Mutations in a 70-residue minibinder against a Pseudoxanthomonas nuclear transport factor 2 family protein

Target sequence: MRLPLLLLLCLLLGNCSCSRKPEPQTDVSATATLPAASERDAQTEDRAALARRQALDAQQQAGLLEAAGALHAYLGDLASGRLDQANARWVGGRPAPVPDDAALRALGPHSMRINTEAPEPLDPDEYPWRSLEIPVRLQASDAQGHVQAWSGWYRLRRKVGNDGWELSSASVRPQLD

Starting binder sequence: SEELETQAKMFKKLVDMTKNEKIRKEFQKLYDEFMEVKENVQSPDDKLRAIEIYQKGMKGYQEYLNNGFQ

Backbone model:
């Protein structure tokens, strides 16, 4: 049953012998051509799917950095007393009626060291992620220079119809340790 | 390519979001370098160079955030 394989080896070796018209290998060549064309079509489709996935992953990575940047900007606005700019970063243009960072806002922080951790998806089935929770650890100083540690999280949502992020909720409280 | 166009838009957005003027100018330089390479892509090597500049920009922005330069 391996006789065709030996014939293929003979053809390779027989390239030095000349003067022969195209072998009746056209049936083999036609067969090989048909599978090769089908495989190229499948390979092209696979590359297209890979390229779409890579584009989504790049969008995801930049989106996560954008969300972290938006959170840092919010906390920087709080620490600089730019409350109108800070409020504008919330869904609806103002903090929720009972935002869980109210104690931090009431502190009136004068400066802040901001540490954010890796964003976590609130809806992981949607990709790129459009709803995030970002854990935070903060060292905030009041106007008297007293430094307090705070921890918790902020939730951000991708704006509908544009590329920005908005704050949707928070839970930030003094850290006892 | 469409991938490089998407990368250009995202890179510009992160530059514009950088509030520190000195650091933003540094990211702007990287963005301008990325755009020059992107607009003159003629080979796969050119595309790889553009991607490397983009990745440098993303890494720099992550470091900017981690150092608390708001």
């Amino acid at each position: 049953m391996r006789l065709p394989l030996l014939l293929l080896l003979c053809l390779l070796l027989g390239n030095c012998s000349c003067s022969r018209k195209p072998e009746p290998q056209t049936d083999v060549s036609a067969t090989a051509t048909l599978p090769a064309a089908s495989e190229r079509d499948a390979q092209t489709e696979d590359r297209a799917a890979l390229a779409r996935r890579q584009a989504l992953d790049a969008q995801q990575q930049a989106g996560l950095l954008e969300a972290a940047g938006a959170l840092h900007a919010y906390l920087g606005d709080l620490a600089s007393g730019r409350l109108d700019q800070a409020n504008a970063r919330w869904v609806g243009g103002r903090p929720a009626p009972v935002p869980d960072d109210a104690a931090l806002r009431a502190l009136g922080p004068h400066s802040m060291r901001i540490n954010t951790e890796a964003p976590e998806p609130l809806d992981p089935d949607e990709y790129p992620w459009r709803s995030l929770e970002i854990p935070v650890r903060l060292q905030a100083s009041d106007a008297q220079g007293h430094v307090q540690a705070w921890s918790g999280w902020y939730r951000l949502r991708r704006k509908v119809g544009n590329d920005g992020w908005e704050l949707s909720s928070a839970s930030v409280r003094p850290q006892l340790d | 390519s469409e991938e490089l166009e998407t990368q250009a838009k995202m890179f510009k957005k992160l530059v514009d979001m950088t509030k520190n003027e000195k650091i933003r100018k540094e990211f702007q330089k990287l963005y301008d370098e990325f755009m020059e390479v992107k607009e003159n892509v003629q080979s796969p090597d050119d595309k790889l160079r553009a991607i490397e500049i983009y990745q440098k920009g993303m890494k720099g922005y992550q470091e900017y955030l981690n150092n608390g330069f708001q």

The site on this nuclear transport factor 2 family protein was centered on a helix, where the nonpolar target residues A62, L65, A68 and G69 lay alongside E66 and H72. In the starting binder, helix 1 presented M10, K13, L14 and M17, with K13 also reaching toward target R158 and D163. Binder helix 3 presented M58, Y61, Q62 and L65. Both chains had a leucine at position 65.

All structures and outcomes came from computational prediction and scoring of the interface, and none was confirmed by experiment. Each mutant was made from the best design so far, called the incumbent, and compared with it.

(1) F69->G removed an aromatic side chain at the end of binder helix 3 that had no steady contact with the target. The mutation was computed to be favorable, and the mutant became the incumbent. G69 only grazed target H72, and binder K13 lost its salt bridge to target D163. These contacts did not explain the gain, although glycine may have let the chain end settle more easily.

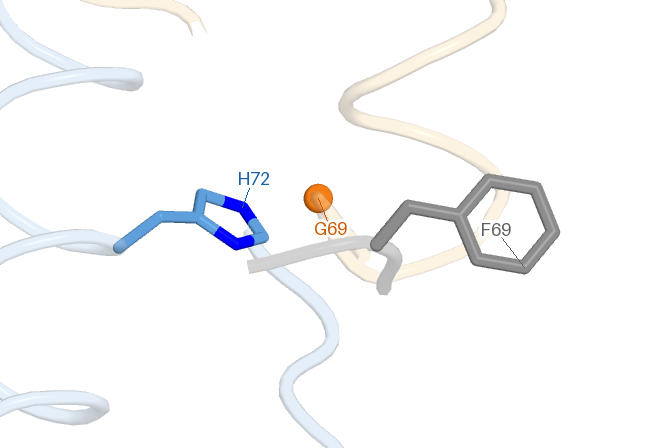
F69->G beside target H72, with the old side chain in gray, the new residue in orange and the target in blue. Throughout, dashed lines are the polar contacts of just the one model drawn; the text counts only contacts that most of the models share.

(2) M10->K + K25->E replaced a helix 1 methionine that lay against target A62 and reversed a charge in helix 2, off the interface. Predicted affinity decreased sharply. K10 formed a salt bridge with target E66, but gave up A62 and sat near the like charge of target R158. Lost nonpolar contact and repulsion probably outweighed the new pairing, though the effect of K25->E was not separated.

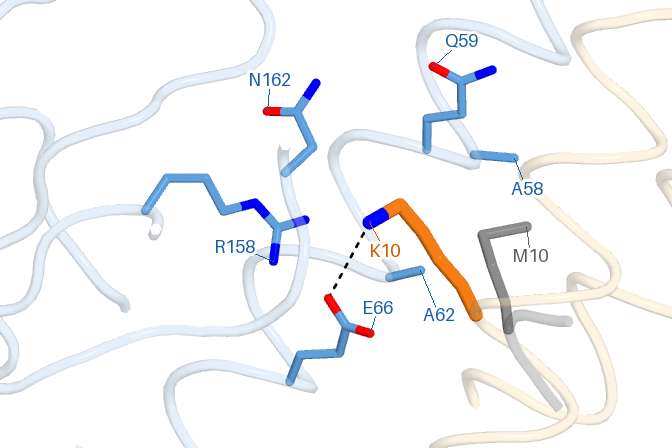
M10->K among target A58, Q59, A62, E66, R158 and N162.

(3) K13->R + L65->K altered both contacting helices. Binder K13 had paired with target E66 and hydrogen-bonded to the backbone of target N162, while binder L65 had covered target A68, G69 and H72. The mutant was far inferior by the score and could not be placed reliably on the target. Arginine conserved the charge at 13, so a lysine on a largely nonpolar patch seemed the likelier cause, but either mutation could have contributed.

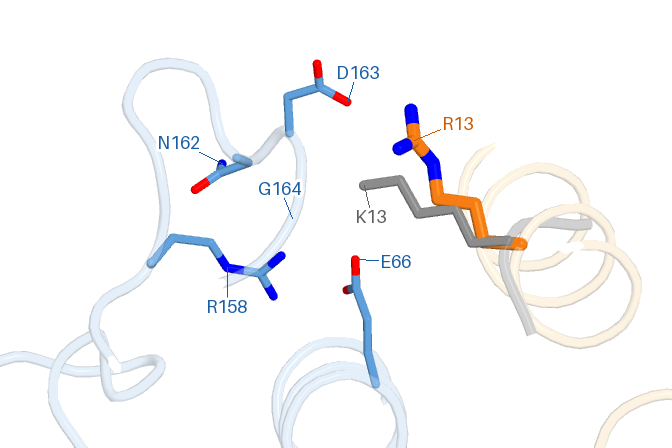
K13->R laid onto the earlier design's pose, with target E66, R158, N162, D163 and G164.

(4) M58->V + Y61->F changed two helix 3 residues that touched target L65, with M58 also reaching target A62. By the model, this mutant was much less likely to bind, and its position on the target was uncertain. Valine is shorter than methionine and less suited to a helix, while phenylalanine lacks the tyrosine hydroxyl. Either difference may have disturbed the fit around the target leucine.

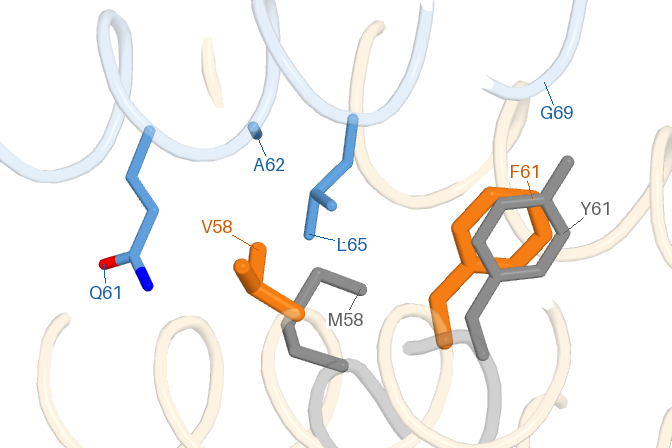
M58->V + Y61->F with target Q61, A62, L65 and G69.

(5) L14->P substituted a helix 1 leucine that rested on target L65 and E66. The predicted effect was strongly negative, and no dependable arrangement of the complex emerged. Proline cannot donate a backbone hydrogen bond, so it probably distorted the helix in addition to removing the leucine's contacts.

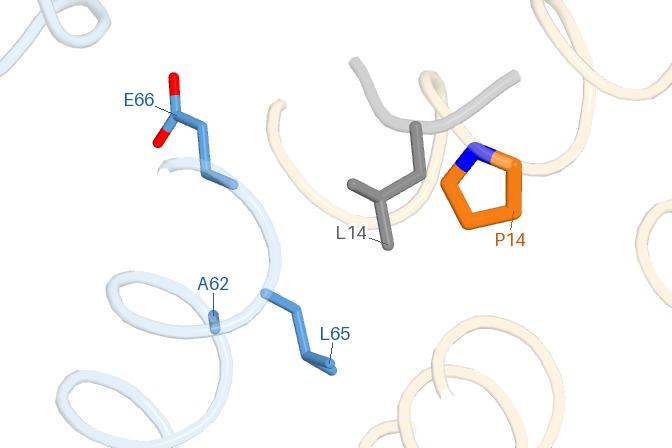
L14->P with target A62, L65 and E66.

(6) K47->E + M58->L combined two mutations in helix 3, where K47 had no lasting target contact and M58 met target A62 and L65. Predicted affinity increased greatly, and both mutations were carried forward. L58 kept the methionine's partners and added target A58 and Q61, whereas E47 only brushed target A51. Binder P44 and L48 gained contacts with target T44 and R47, respectively, and binder M10 reached target E66. Leucine, a good helix former, plausibly fitted more snugly against the target helix. The charge reversal might also have eased the approach to target R47, so neither mutation could take sole credit.

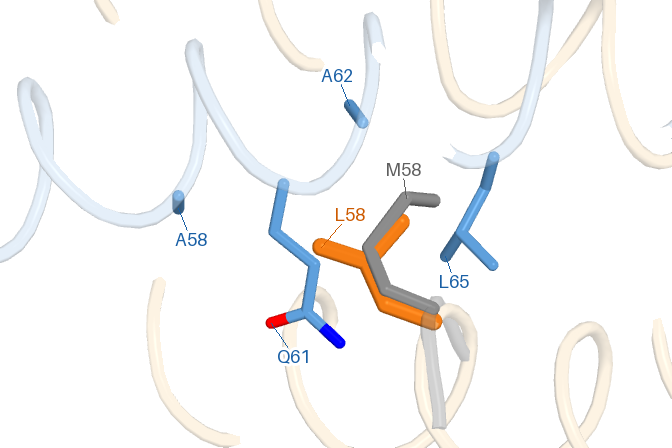
M58->L with target A58, Q61, A62 and L65, the old binder laid onto the new pose.

(7) L65->H exchanged the helix 3 leucine lying over target A68, G69 and H72. It was computed to be highly unfavorable, and the binder had no well-defined placement. Alanine and glycine leave a shallow surface with no side-chain partners for a polar ring. This single mutation therefore suggested that the patch needed an aliphatic cover.

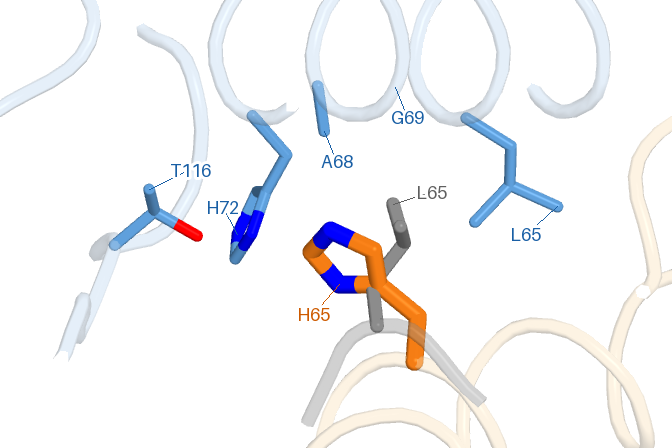
Binder L65->H with target L65, A68, G69, H72 and T116.

(8) Y54->W + K56->G enlarged a helix 3 aromatic residue that touched target A58 and removed a nearby side chain with no steady target partner. The mutant proved markedly inferior by the score. W54 lay against target A62 instead, and helix 1 gained contacts with target A55 and Q59, but binder M10 left target E66 and binder L48 left target R47. The larger ring may have shifted the helices, or glycine may have loosened helix 3.

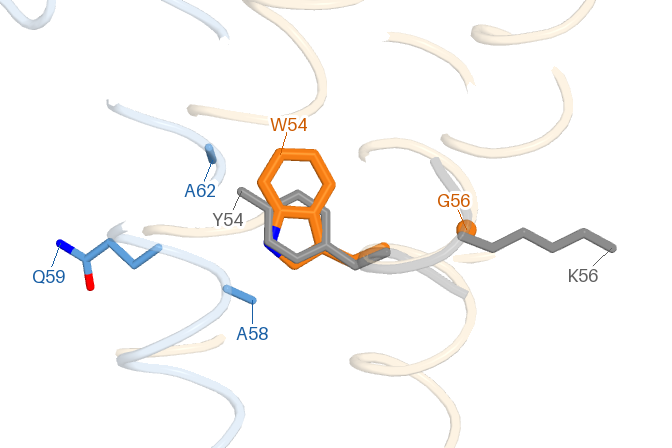
Y54->W + K56->G with target A58, Q59 and A62.

(9) K13->Q neutralized the helix 1 lysine that formed a salt bridge with target E66 while lying close to target R158. There was a large decrease in predicted affinity. Q13 hydrogen-bonded to the backbone of target N162 but no longer engaged E66, and binder M10 lost that residue too. The attraction to E66 was apparently worth more than any relief from repulsion by R158.

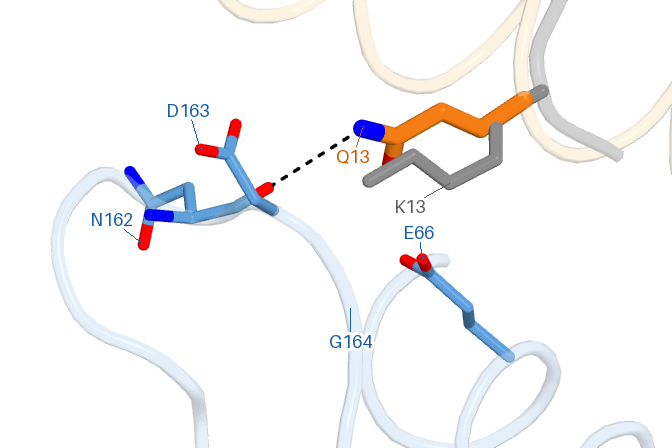
K13->Q with target E66, N162, D163 and G164.

(10) K19->W replaced a binder loop lysine situated near the like charge of target R82. The model rated the mutant less likely to bind. W19 spread over target H72, A73, G76 and I114, and the binder shifted. Although other contacts formed, binder K13 and L14 no longer nestled against target E66, and binder E3 left target A55. The tryptophan seemed to have gained its patch at the expense of the existing helix 1 fit.

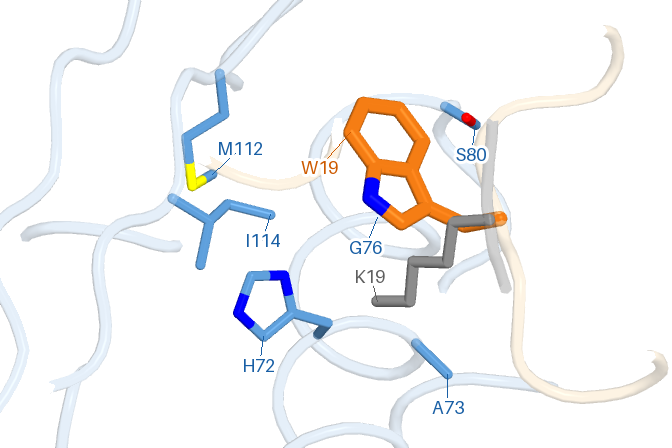
K19->W with target H72, A73, G76, S80, M112 and I114, the old binder laid onto the new pose.

(11) G68->Q added a side chain near the end of helix 3, where glycine had only skimmed target H72 and I114. The predicted effect was positive, and this mutant became the incumbent. Q68 lay against H72 and hydrogen-bonded to it, while the backbones of binder Q68 and G69 hydrogen-bonded to that of target I114. Glutamine probably anchored the chain end where it could pair with the target strand.

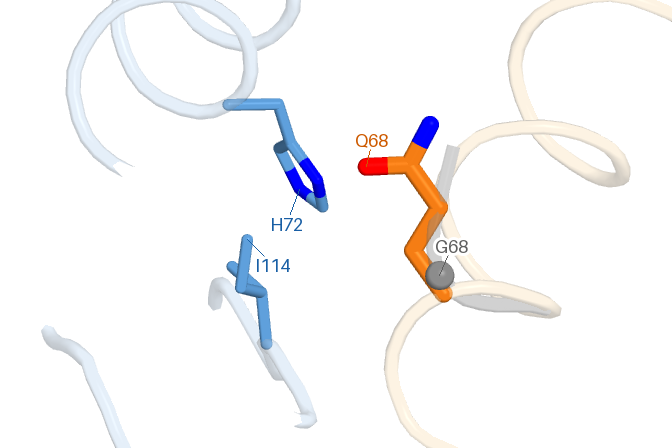
G68->Q with target H72 and I114.

(12) M10->G + L65->V shortened two binder residues, the first in contact with target A62 and E66 and the second with target A68, G69 and H72. The pair was computed to be very unfavorable. Neither new residue held a steady contact, and binder K13 and M17 drew less close to target E66. Nonpolar contact had been removed from both helices at once, which likely explained the result but left the share of each mutation unknown.

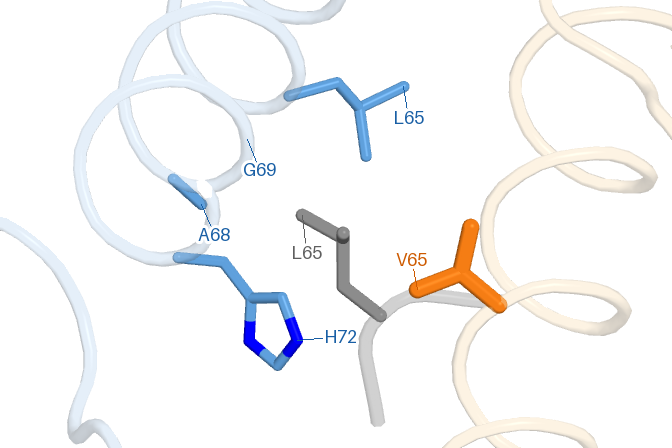
Binder L65->V with target L65, A68, G69 and H72.

(13) I51->W enlarged a helix 3 residue seated among target A51, Q54 and A55. Predicted affinity decreased steeply, and the model found no reliable binding arrangement. The small target alanines let the helices approach closely, and an indole ring was probably too bulky for the space between them.

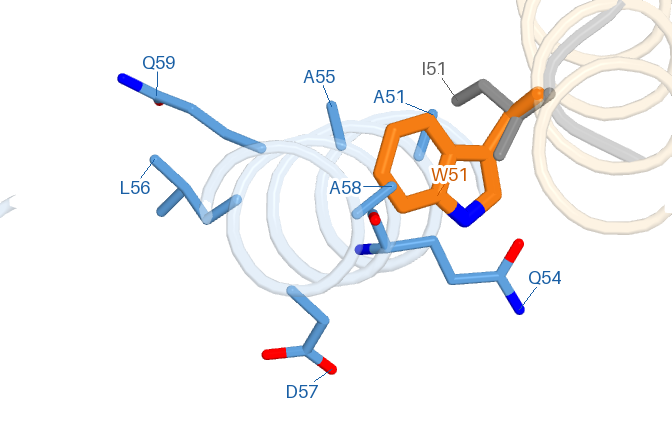
I51->W laid onto the earlier design's pose, with target A51 and Q54 through Q59.

(14) I51->A + L65->V trimmed the same isoleucine, on target A51, Q54 and A55, together with the binder leucine on target A68, G69 and H72. By the score the mutant was greatly inferior, and its placement was unresolved. Helix 3 presumably lost support at two widely spaced points. Because L65->V had also been present in mutant 12, the cost of alanine itself remained uncertain.

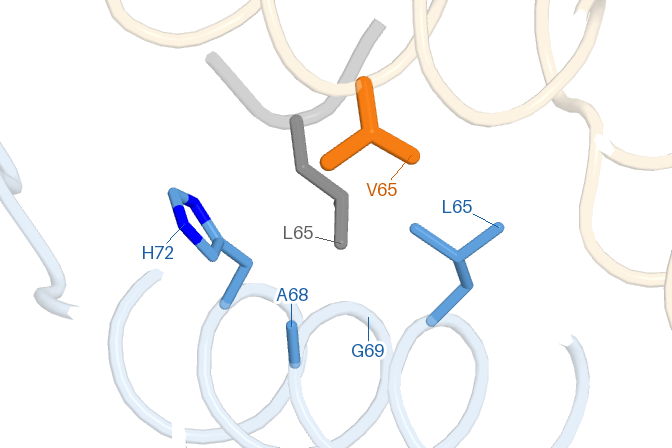
Binder L65->V beside target L65, A68, G69 and H72.

(15) K13->I + L58->M replaced the lysine, which in this incumbent formed salt bridges with target E66 and D163, and the leucine spanning target A58, Q61, A62 and L65. The mutant was far less likely to bind, according to the model. I13 touched both acidic residues but could not pair with their charges, and M58 reached only A62 and L65. A new salt bridge from binder K9 to target D163 evidently did not compensate. Both losses were consistent with mutants 6 and 9, though their shares were not isolated.

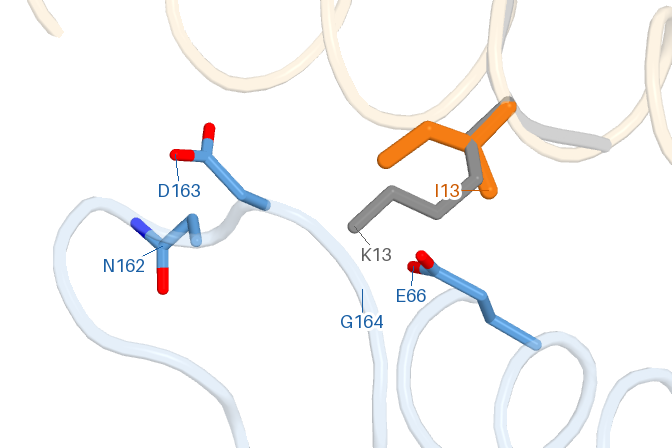
K13->I with target E66, N162, D163 and G164, the old binder laid onto the new pose.

(16) G69->S added a small polar side chain to the binder residue whose backbone hydrogen-bonded to target I114. The predicted effect was negative. S69 made only glancing contact with target R113, the backbone bonds from binder positions 68 and 69 to I114 disappeared, and Q68 no longer lay against target H72. The pairing may have required a conformation or close approach most accessible to glycine.

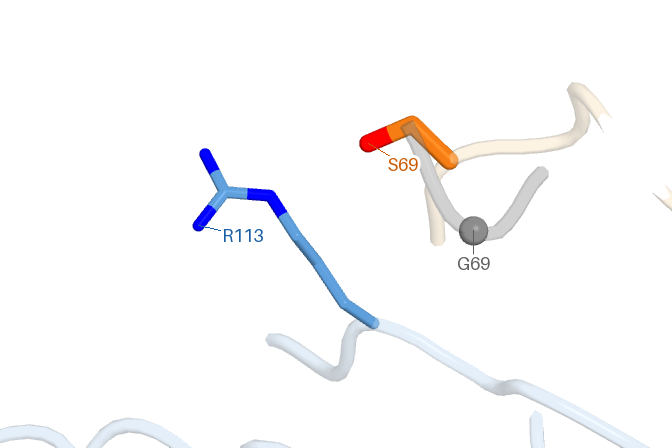
G69->S with target R113, the old binder laid onto the new pose.

(17) L14->N put a short amide in place of the helix 1 leucine adjoining target E66. The mutation was computed to be unfavorable. N14 had no stable target contact, binder K13 lost its salt bridge to E66, and binder M10 left target A62, although binder Q55 gained a hydrogen bond to target Q54. The leucine's nonpolar bulk probably helped to hold its neighbors against the target.

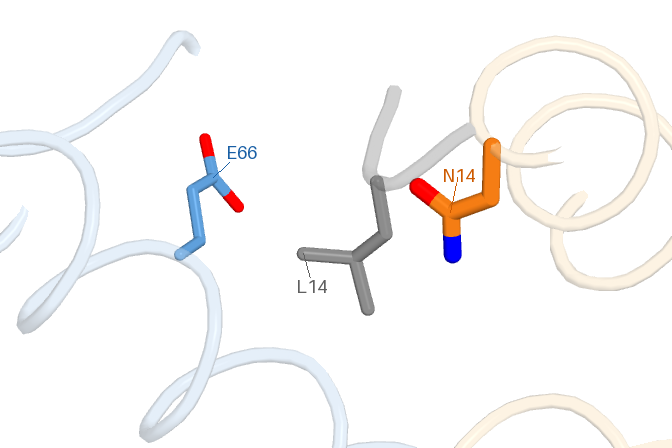
L14->N with target E66.

(18) G69->F restored the starting residue where binder glycine was bonded to the backbone of target I114. Predicted affinity decreased. F69 only brushed target M112 and R113, the backbone pairing with I114 was lost, and binder Q68 ceased to rest on target H72. Since serine had done much the same, the absence of a side chain appeared to be what mattered here.

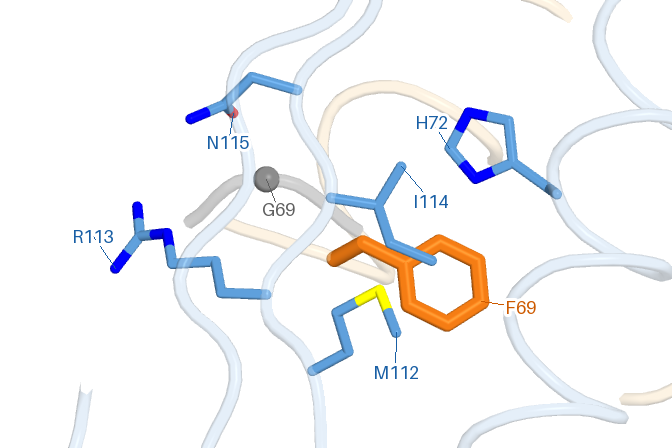
G69->F with target H72, M112, R113, I114 and N115.

The best design overall was mutant 11, which carried K47->E + M58->L + G68->Q + F69->G. It was far superior to the starting binder by the score, and its interface was predicted with confidence.

Final binder sequence: SEELETQAKMFKKLVDMTKNEKIRKEFQKLYDEFMEVKENVQSPDDELRAIEIYQKGLKGYQEYLNNQGQ

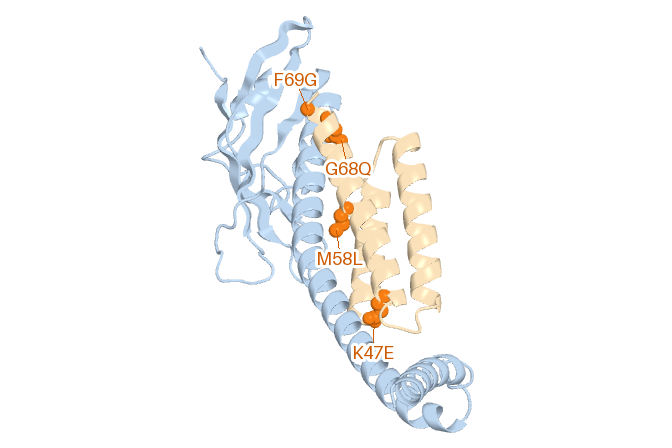
The whole final complex, with the target in pale blue, the binder in pale orange and the side chains that differ from the start as orange spheres.

For this target, the predictions favored medium-sized aliphatic side chains along binder helix 3, facing the alanine-rich target helix. Binder I51 sat on target A51, Q54 and A55, binder L58 spanned target A58 to L65, and binder L65 covered target A68, G69 and H72. Binder Y54 and Y61 flanked this row, and P44, D45 and L48 extended it to target R47. In helix 1, the predictions favored lysine at 13 for its salt bridges to target E66 and D163, supported by nonpolar M10 and L14. At the chain end, they favored glutamine at 68 against target H72 and glycine at 69, which together allowed backbone pairing with target I114.

Single mutations argued against removing the charge at binder position 13, and against proline or asparagine at 14, tryptophan at 19 or 51, histidine at 65, and serine or phenylalanine at 69. Replacing M10, Y54 or Y61 and shortening the side chains at 51, 58 or 65 were also disfavored, although that evidence came only from double mutants.